Nineteen is omitted here

A minibinder for Immunity protein 10

The target was Immunity protein 10 from Micromonospora.

Target sequence: MRFTARDAGVEENEEDDFLDVWMAEGGDPSGIGFSFQCALHEVDQDEVDMGLDSYCVATQNGATVYGPVRAAEFDENVLILTFAPDDADLLRTSERVEIVLAVGADQLAAIKHALRRVLSWGRSSSVPSFTGF

Starting binder sequence: MSVKRAIAELSELLAEGAADPDAIDDEAIEEAQELMAVLGPKSIEYMLRRVRRFNYREDYEEILEILSEAQ

All structures and effects described here were predicted by computer, and none was confirmed by experiment.

The first design was Ser11→Leu/Glu12→Ala, in the binder's first helix. Ser11 had hydrogen-bonded to the backbone of the target's Thr64, while Glu12 lay against Ala63 and formed a salt bridge with Arg92. The pair was predicted to diminish binding sharply. Leucine rested on Thr64 but had no hydroxyl to offer its backbone, and alanine hardly reached Arg92. Either loss could have mattered, and the starting sequence remained the baseline.

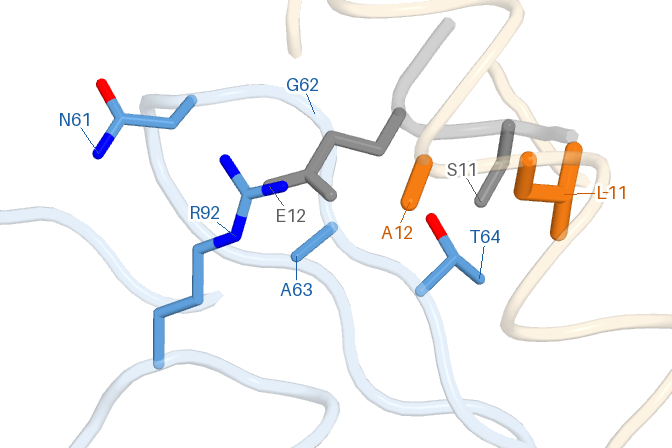
Ser11→Leu/Glu12→Ala near the target's Ala63, Thr64 and Arg92, with old side chains gray, new ones orange and target residues blue. Here and below, any dashes link polar atoms that lie close in one sampled model; the discussion ignores those that don't recur across predictions.

Arg53→Lys changed a binder loop residue that had made salt bridges with the target's Glu11 and Asp20 and leaned on Trp22. The result was a poorer predicted binder. Lysine kept the tryptophan contact but neither salt bridge. Positive charge alone was apparently insufficient, perhaps because arginine's broad, forked tip can span two acids more easily.

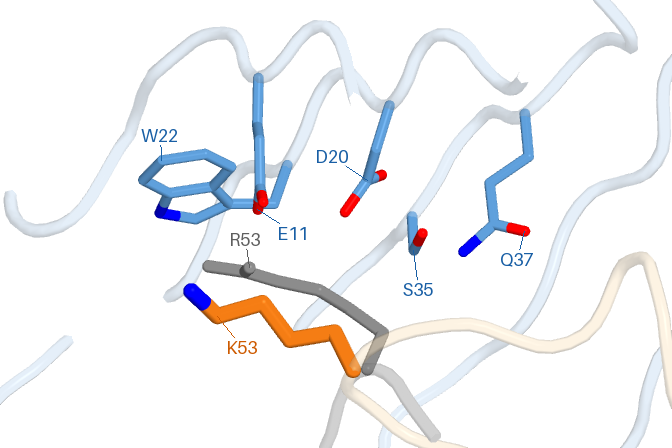
Arg53→Lys beside the target's Glu11, Asp20 and Trp22.

Next came Ser11→Thr/Ala19→Arg/Arg52→His. Of the three old residues, only Ser11, with its bond to the target's Thr64, had a steady contact. This combination was computed to be favorable and became the baseline. Threonine kept a hydroxyl, bonded to the backbones of both Gly62 and Thr64, and packed against Thr64. Arg19 brushed the target's Gln60 and Asn61, and His52 made no lasting contact. Threonine offered the most visible explanation, though the three swaps could not be separated.

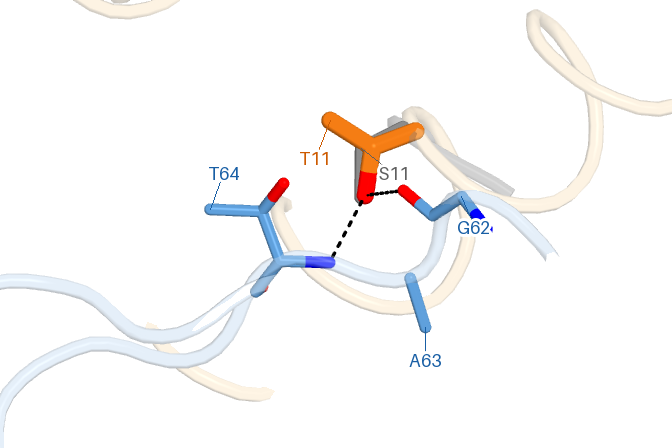
Ser11→Thr alongside the target's Gly62, Ala63 and Thr64.

Ala18→Ile enlarged a residue of the binder's first helix that had no regular contact with the target. The swap was expected to enhance affinity, and it was carried forward. Isoleucine made no steady contact either, so the interface did not explain the gain. Better packing within the binder was one possibility.

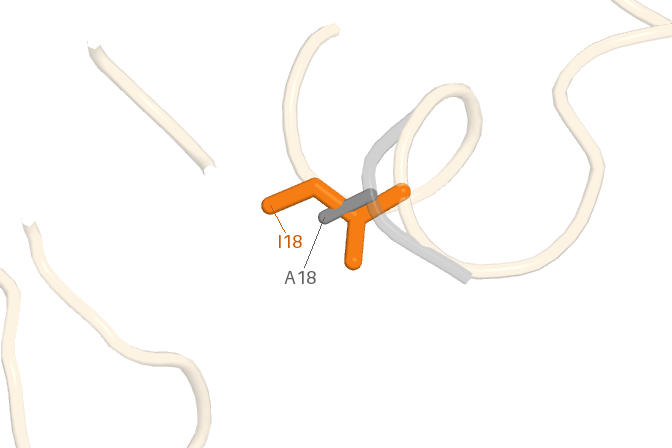
Ala18→Ile, with no target residue close enough to be drawn.

In the binder's third helix, Arg50→Gly removed a side chain that lay across the target's Gln37, Ala39 and Cys56, at a position whose backbone also bonded to Gln37. This design was expected to be a weaker binder than the baseline. Glycine only grazed the surface, and the hydrogen bond was gone. Arginine's long stem had probably supplied useful packing, and glycine may also have loosened the helix.

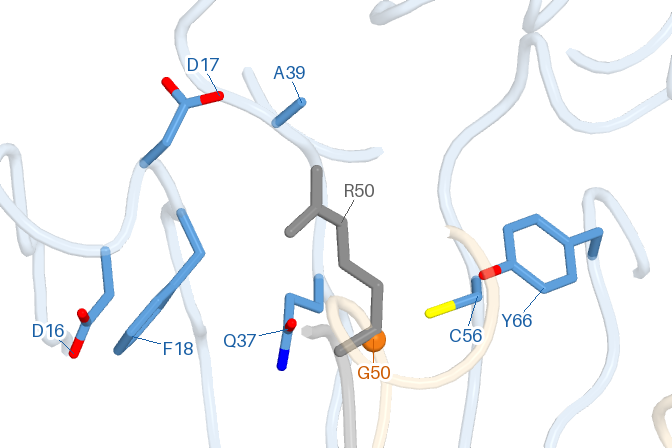
Arg50→Gly facing the target's Gln37, Ala39 and Cys56.

Ala15→Gly/Tyr46→Lys altered the first and third helices together. Ala15 had sat against the target's Gly62, while Tyr46 hydrogen-bonded to Glu47 and covered Glu47, Met50 and Leu52. The combination was computed to be unfavorable. Lysine formed salt bridges with Asp44 and Glu47 but left Leu52. Gly15 scarcely touched the target, and the backbone bond between the binder's Ala8 and the target's Thr64 disappeared. The new charge pairs seemingly could not offset these losses.

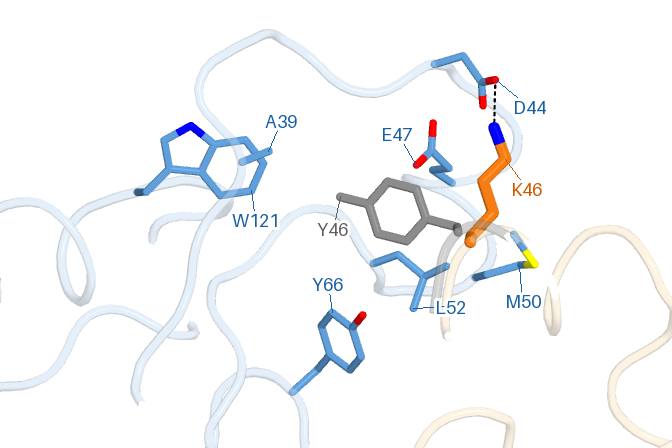
Tyr46→Lys among the target's Asp44, Glu47, Met50 and Leu52.

Arg53→Phe put an aromatic ring where the binder's arginine had paired with the target's Glu11 and Asp20 and rested on Trp22 and Ser35. It was predicted to diminish binding. The ring made only a glancing contact with Gln37, and the binder's Arg50 lost its packing on Gln37 and Cys56. A nonpolar group probably had little to offer the two acids.

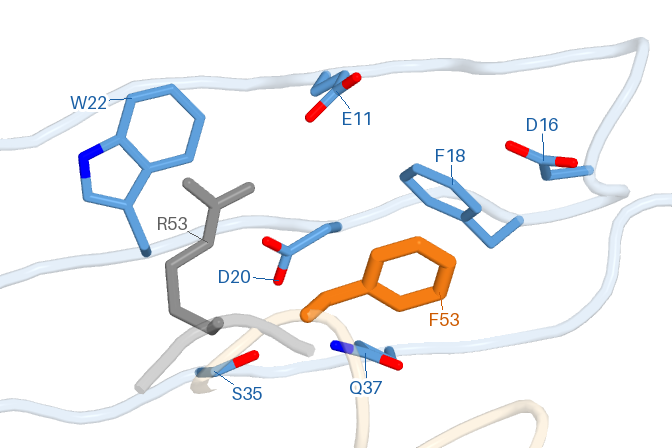
Arg53→Phe near the target's Glu11, Asp20, Trp22 and Gln37.

The following design was Tyr46→Lys/Asn55→Val/Glu69→Ser. Tyrosine had covered the target's Glu47, Met50 and Leu52, whereas the loop residue Asn55 and the fourth-helix residue Glu69 had no stable contacts. Together the swaps were expected to reduce affinity. Lysine paired with Asp44 but left both Met50 and Leu52, and the other two positions still did not engage the target. Lost nonpolar packing was plausible, but effects within the binder could not be excluded.

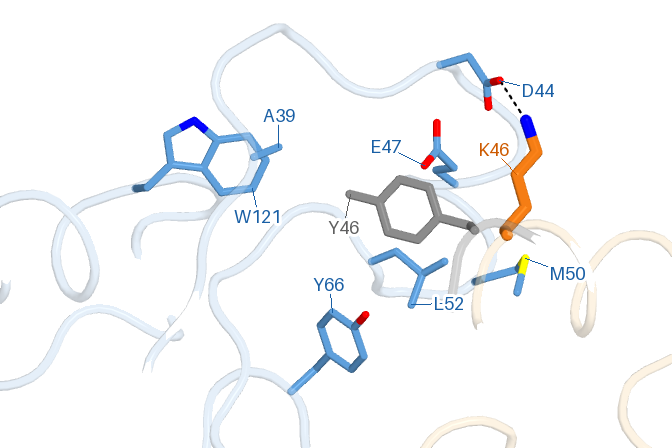
Tyr46→Lys with the target's Asp44, Glu47, Met50 and Leu52.

Glu12→Val replaced the binder's acid that packed against the target's Ala63 and Arg92 and formed a salt bridge with the latter. Predicted binding was essentially unchanged, and the baseline kept its glutamate. Valine touched both residues without any charge pairing, so the salt bridge looked dispensable when packing remained. This cast more suspicion on Leu11 in the first design, although alanine at 12 might simply have been too small.

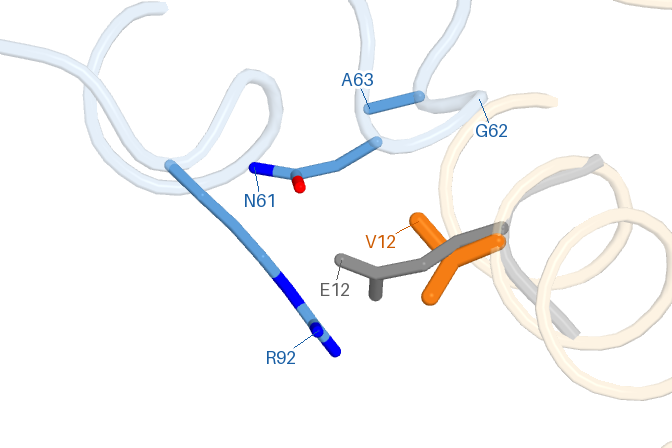
Glu12→Val beside the target's Ala63 and Arg92.

Glu16→Asn/Tyr46→Lys combined a swap at a first-helix position lacking steady contacts with replacement of the tyrosine over the target's Glu47, Met50 and Leu52. The pair was computed to be about neutral and was not adopted. Lysine made a salt bridge with Glu47, and Asn16 lightly touched Asn61. Meanwhile, the binder's Arg50 gained hydrogen bonds to the backbones of the target's Asp16 and Asp17, which may have compensated for the missing ring.

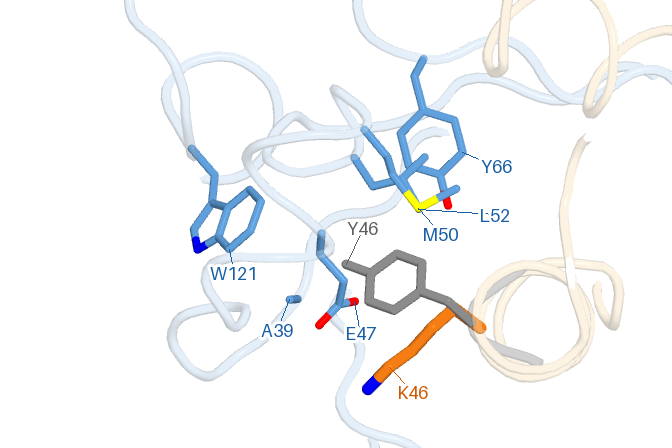
Tyr46→Lys near the target's Glu47, Met50 and Leu52.

In Ile24→Ala/Tyr46→Lys, the same tyrosine was replaced along with a binder loop residue that had no consistent target contact. This gave a much poorer predicted binder. Lysine reached the target's Asp44 and Glu47 but neither Met50 nor Leu52. The binder's Ala8 and Arg19 also lost their bonds to the backbones of Thr64 and Asn61. Ala24 stayed off the interface, so any part it played was probably indirect, perhaps through weaker support for the first helix.

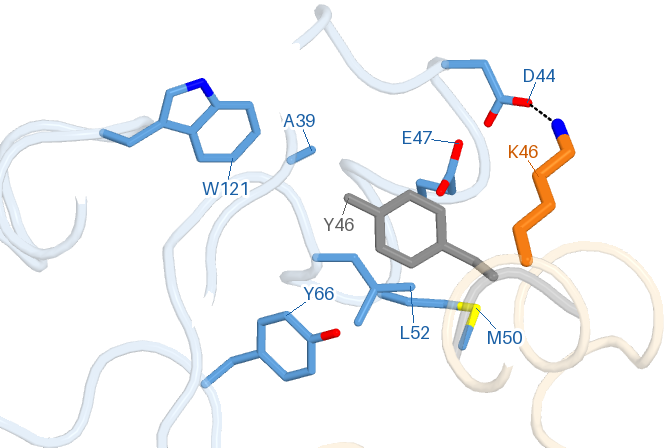
Tyr46→Lys against the target's Asp44, Glu47, Met50 and Leu52.

Arg53→Tyr offered a ring with a hydroxyl in place of the binder's link to the target's Glu11, Asp20, Trp22 and Ser35. The swap was computed to be unfavorable. Tyrosine preserved the packing on Trp22 and Ser35 but could form no salt bridges. Lysine, phenylalanine and tyrosine had now all lost those bridges and all fallen short, suggesting that the paired acids were what made arginine valuable.

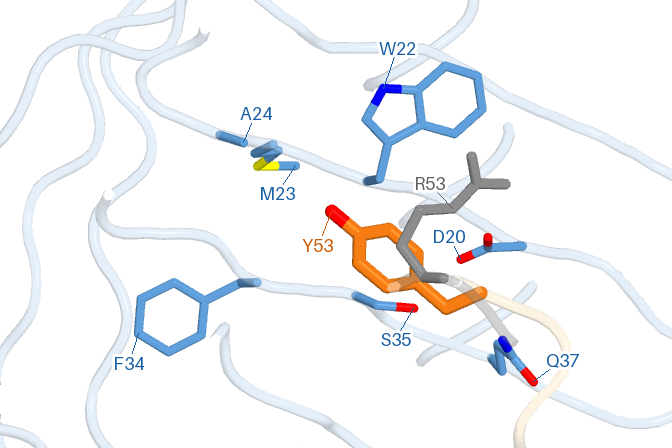
Arg53→Tyr beside the target's Asp20, Trp22 and Ser35.

Val3→Pro/Asn55→Val/Glu61→Arg involved just one interface residue, the binder's Val3, which rested on the target's Leu52 from the start of the first helix. The design was expected to be a weaker binder. Proline lost that contact, and neither Val55 nor Arg61 made a steady one. Uncovering Leu52 may have been costly, though the other swaps could have contributed.

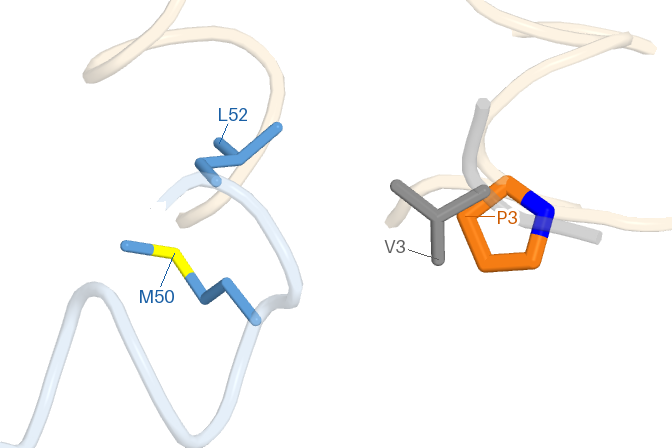
Val3→Pro near the target's Met50 and Leu52.

Tyr46→Lys/Val51→Leu changed the tyrosine on the target's Glu47, Met50 and Leu52 and a loop valine that just brushed Thr64. It was expected to reduce affinity substantially. Lysine paired with Asp44 and touched Glu47 and Met50 but missed Leu52, while the new leucine skimmed Gln37. The binder's Phe54 also lost contact with the target's Phe34. These shifts did not clearly account for so large a drop.

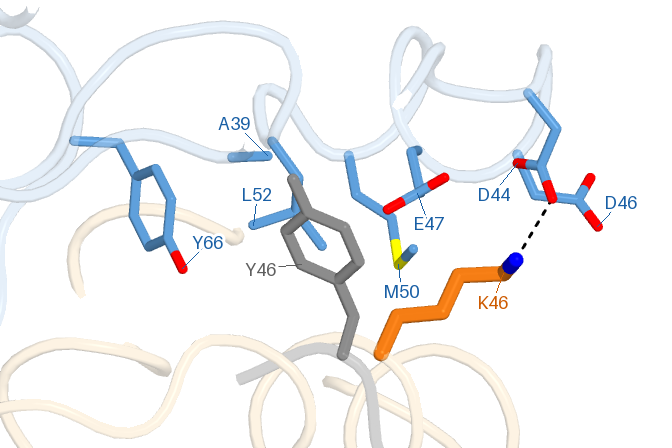
Tyr46→Lys amid the target's Asp44, Glu47, Met50 and Leu52.

Phe54→Leu exchanged the binder's loop ring for a smaller, branched side chain. Phenylalanine had nestled between two stretches of the target, Gly33 to Ser35 and Ala58 to Gln60. The swap was predicted to diminish binding. Leucine held none of those contacts, and the binder's neighboring Arg53 lost its salt bridge with the target's Glu11. The flat ring probably both filled this site and steadied the loop.

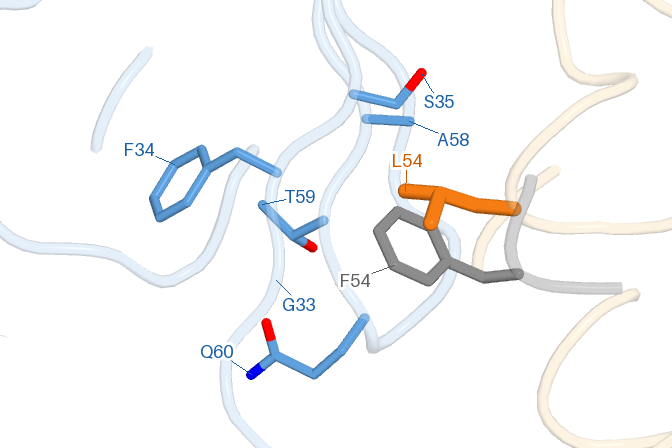
Phe54→Leu by the target's Gly33, Phe34, Ser35, Ala58, Thr59 and Gln60.

Ser43→Gly/Val51→Leu concerned two marginal contacts. Ser43, in the binder's third helix, had lightly touched the target's Met50 and Leu52, and Val51 had brushed Thr64. The pair was predicted to boost binding and became the baseline. Both new residues still made only faint contact, but the binder's Tyr46 gained a hydrogen bond to Asp44, and Arg50 gained one to the backbone of Asp17. The binder's Lys4 also moved away from the like-charged Arg70 of the target, while losing some packing. Removing the serine side chain may have let the helix settle differently, though leucine's share was unknown.

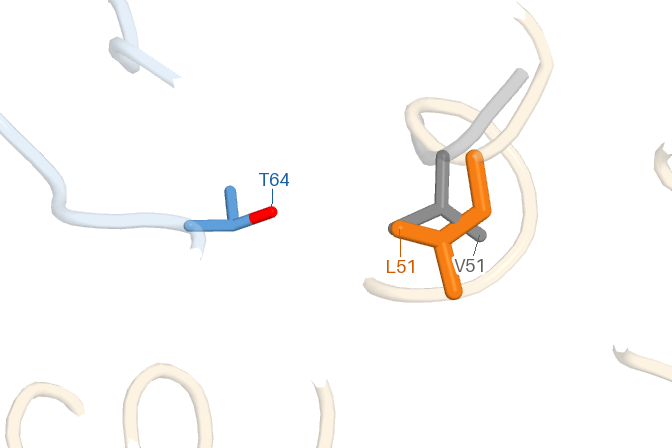
Val51→Leu next to the target's Thr64.

Ala15→Asn/Arg49→His also changed two lightly engaged binder residues, with Ala15 near the target's Asn61 and Gly62, and Arg49 near Asp16, Phe18 and Gln37. This design was expected to be a far weaker binder. Asparagine bonded to the Gly62 backbone and histidine packed against Asp16. However, the binder's Ala8 lost its backbone bond with Thr64, and Arg50 lost its bond to Asp17. The local gains may have come at the price of a poorer overall fit.

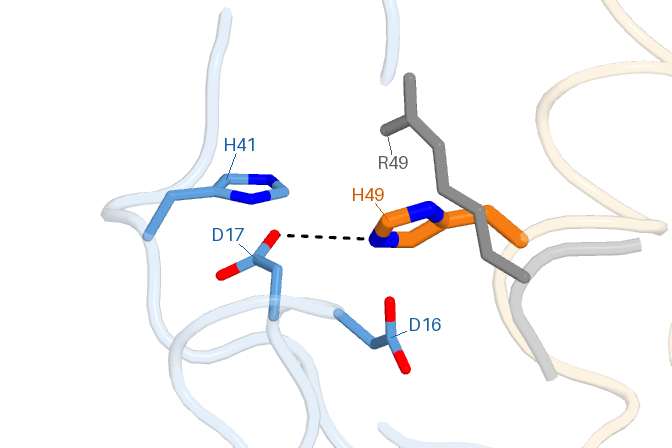
Arg49→His near the target's Asp16, Asp17 and His41.

Gly43→Ala added a single methyl group where the binder's third helix just met the target's Met50. It was computed to be strongly unfavorable. Alanine touched Met50 and Leu52 only faintly, yet the bonds from the binder's Tyr46 to Asp44 and from Arg50 to Asp17 both vanished. They had been absent with serine too, suggesting that even a small side chain here kept the helix from its preferred seating.

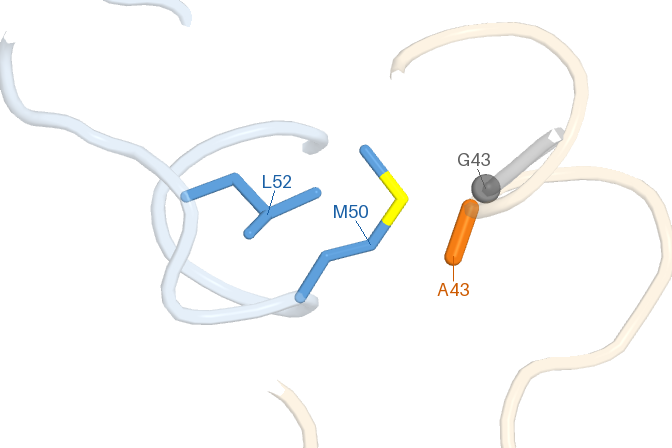
Gly43→Ala facing the target's Met50 and Leu52.

Lys42→Phe/His52→Val made two polar binder residues nonpolar. Lys42 had packed on the target's Asp46 and Met50 and formed a salt bridge with Asp46. His52 by now rested on Phe18, Asp20 and Gln37, with a hydrogen bond to Gln37. The outcome was a poorer predicted binder. Both replacements kept the packing but lost the polar bonds, which suggested that covering these sites was not enough, without showing which mattered more.

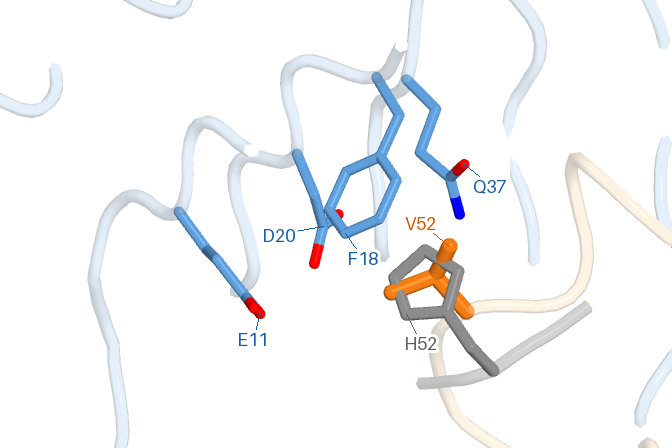
His52→Val among the target's Phe18, Asp20 and Gln37.

The best design overall carried Ser11→Thr/Ala18→Ile/Ala19→Arg/Ser43→Gly/Val51→Leu/Arg52→His. It was expected to be a much stronger binder than the starting sequence, and its interface was predicted with confidence.

Final binder sequence: MSVKRAIAELTELLAEGIRDPDAIDDEAIEEAQELMAVLGPKGIEYMLRRLHRFNYREDYEEILEILSEAQ

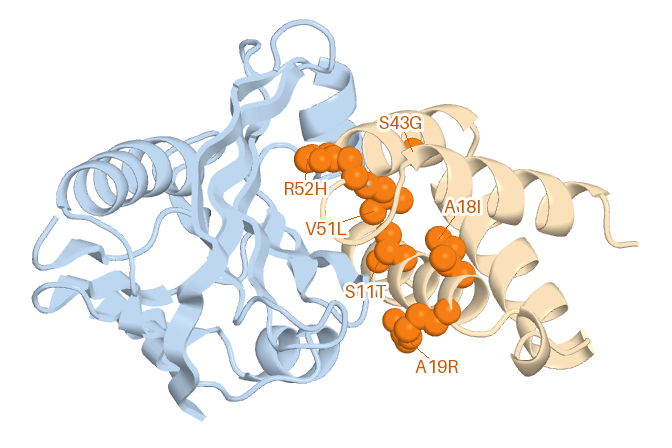
The final complex, with the target pale blue, the binder pale orange and side chains that differ from the start shown as orange spheres.

The predictions favored a first helix lying along the target's backbone around Gly62 to Tyr66, with a small hydroxyl side chain at binder position 11, Ala8 bonded to Thr64, and Val3 and Ile7 on Leu52. Position 12 accepted either glutamate or valine. Isoleucine at 18 was favored without touching the target.

In the binder's third helix and the loop after it, the predictions favored glycine at 43, a long arginine at 50 across the target's Gln37, arginine at 53 for Glu11 and Asp20, and phenylalanine at 54. Less certainly, they supported Tyr46 over Met50 and Leu52, since no design with lysine there improved, and the polar Lys42 and His52. They argued against adding a side chain at 43, shrinking 50 or 54, replacing Arg53, and accepting new contacts at the expense of existing backbone hydrogen bonds.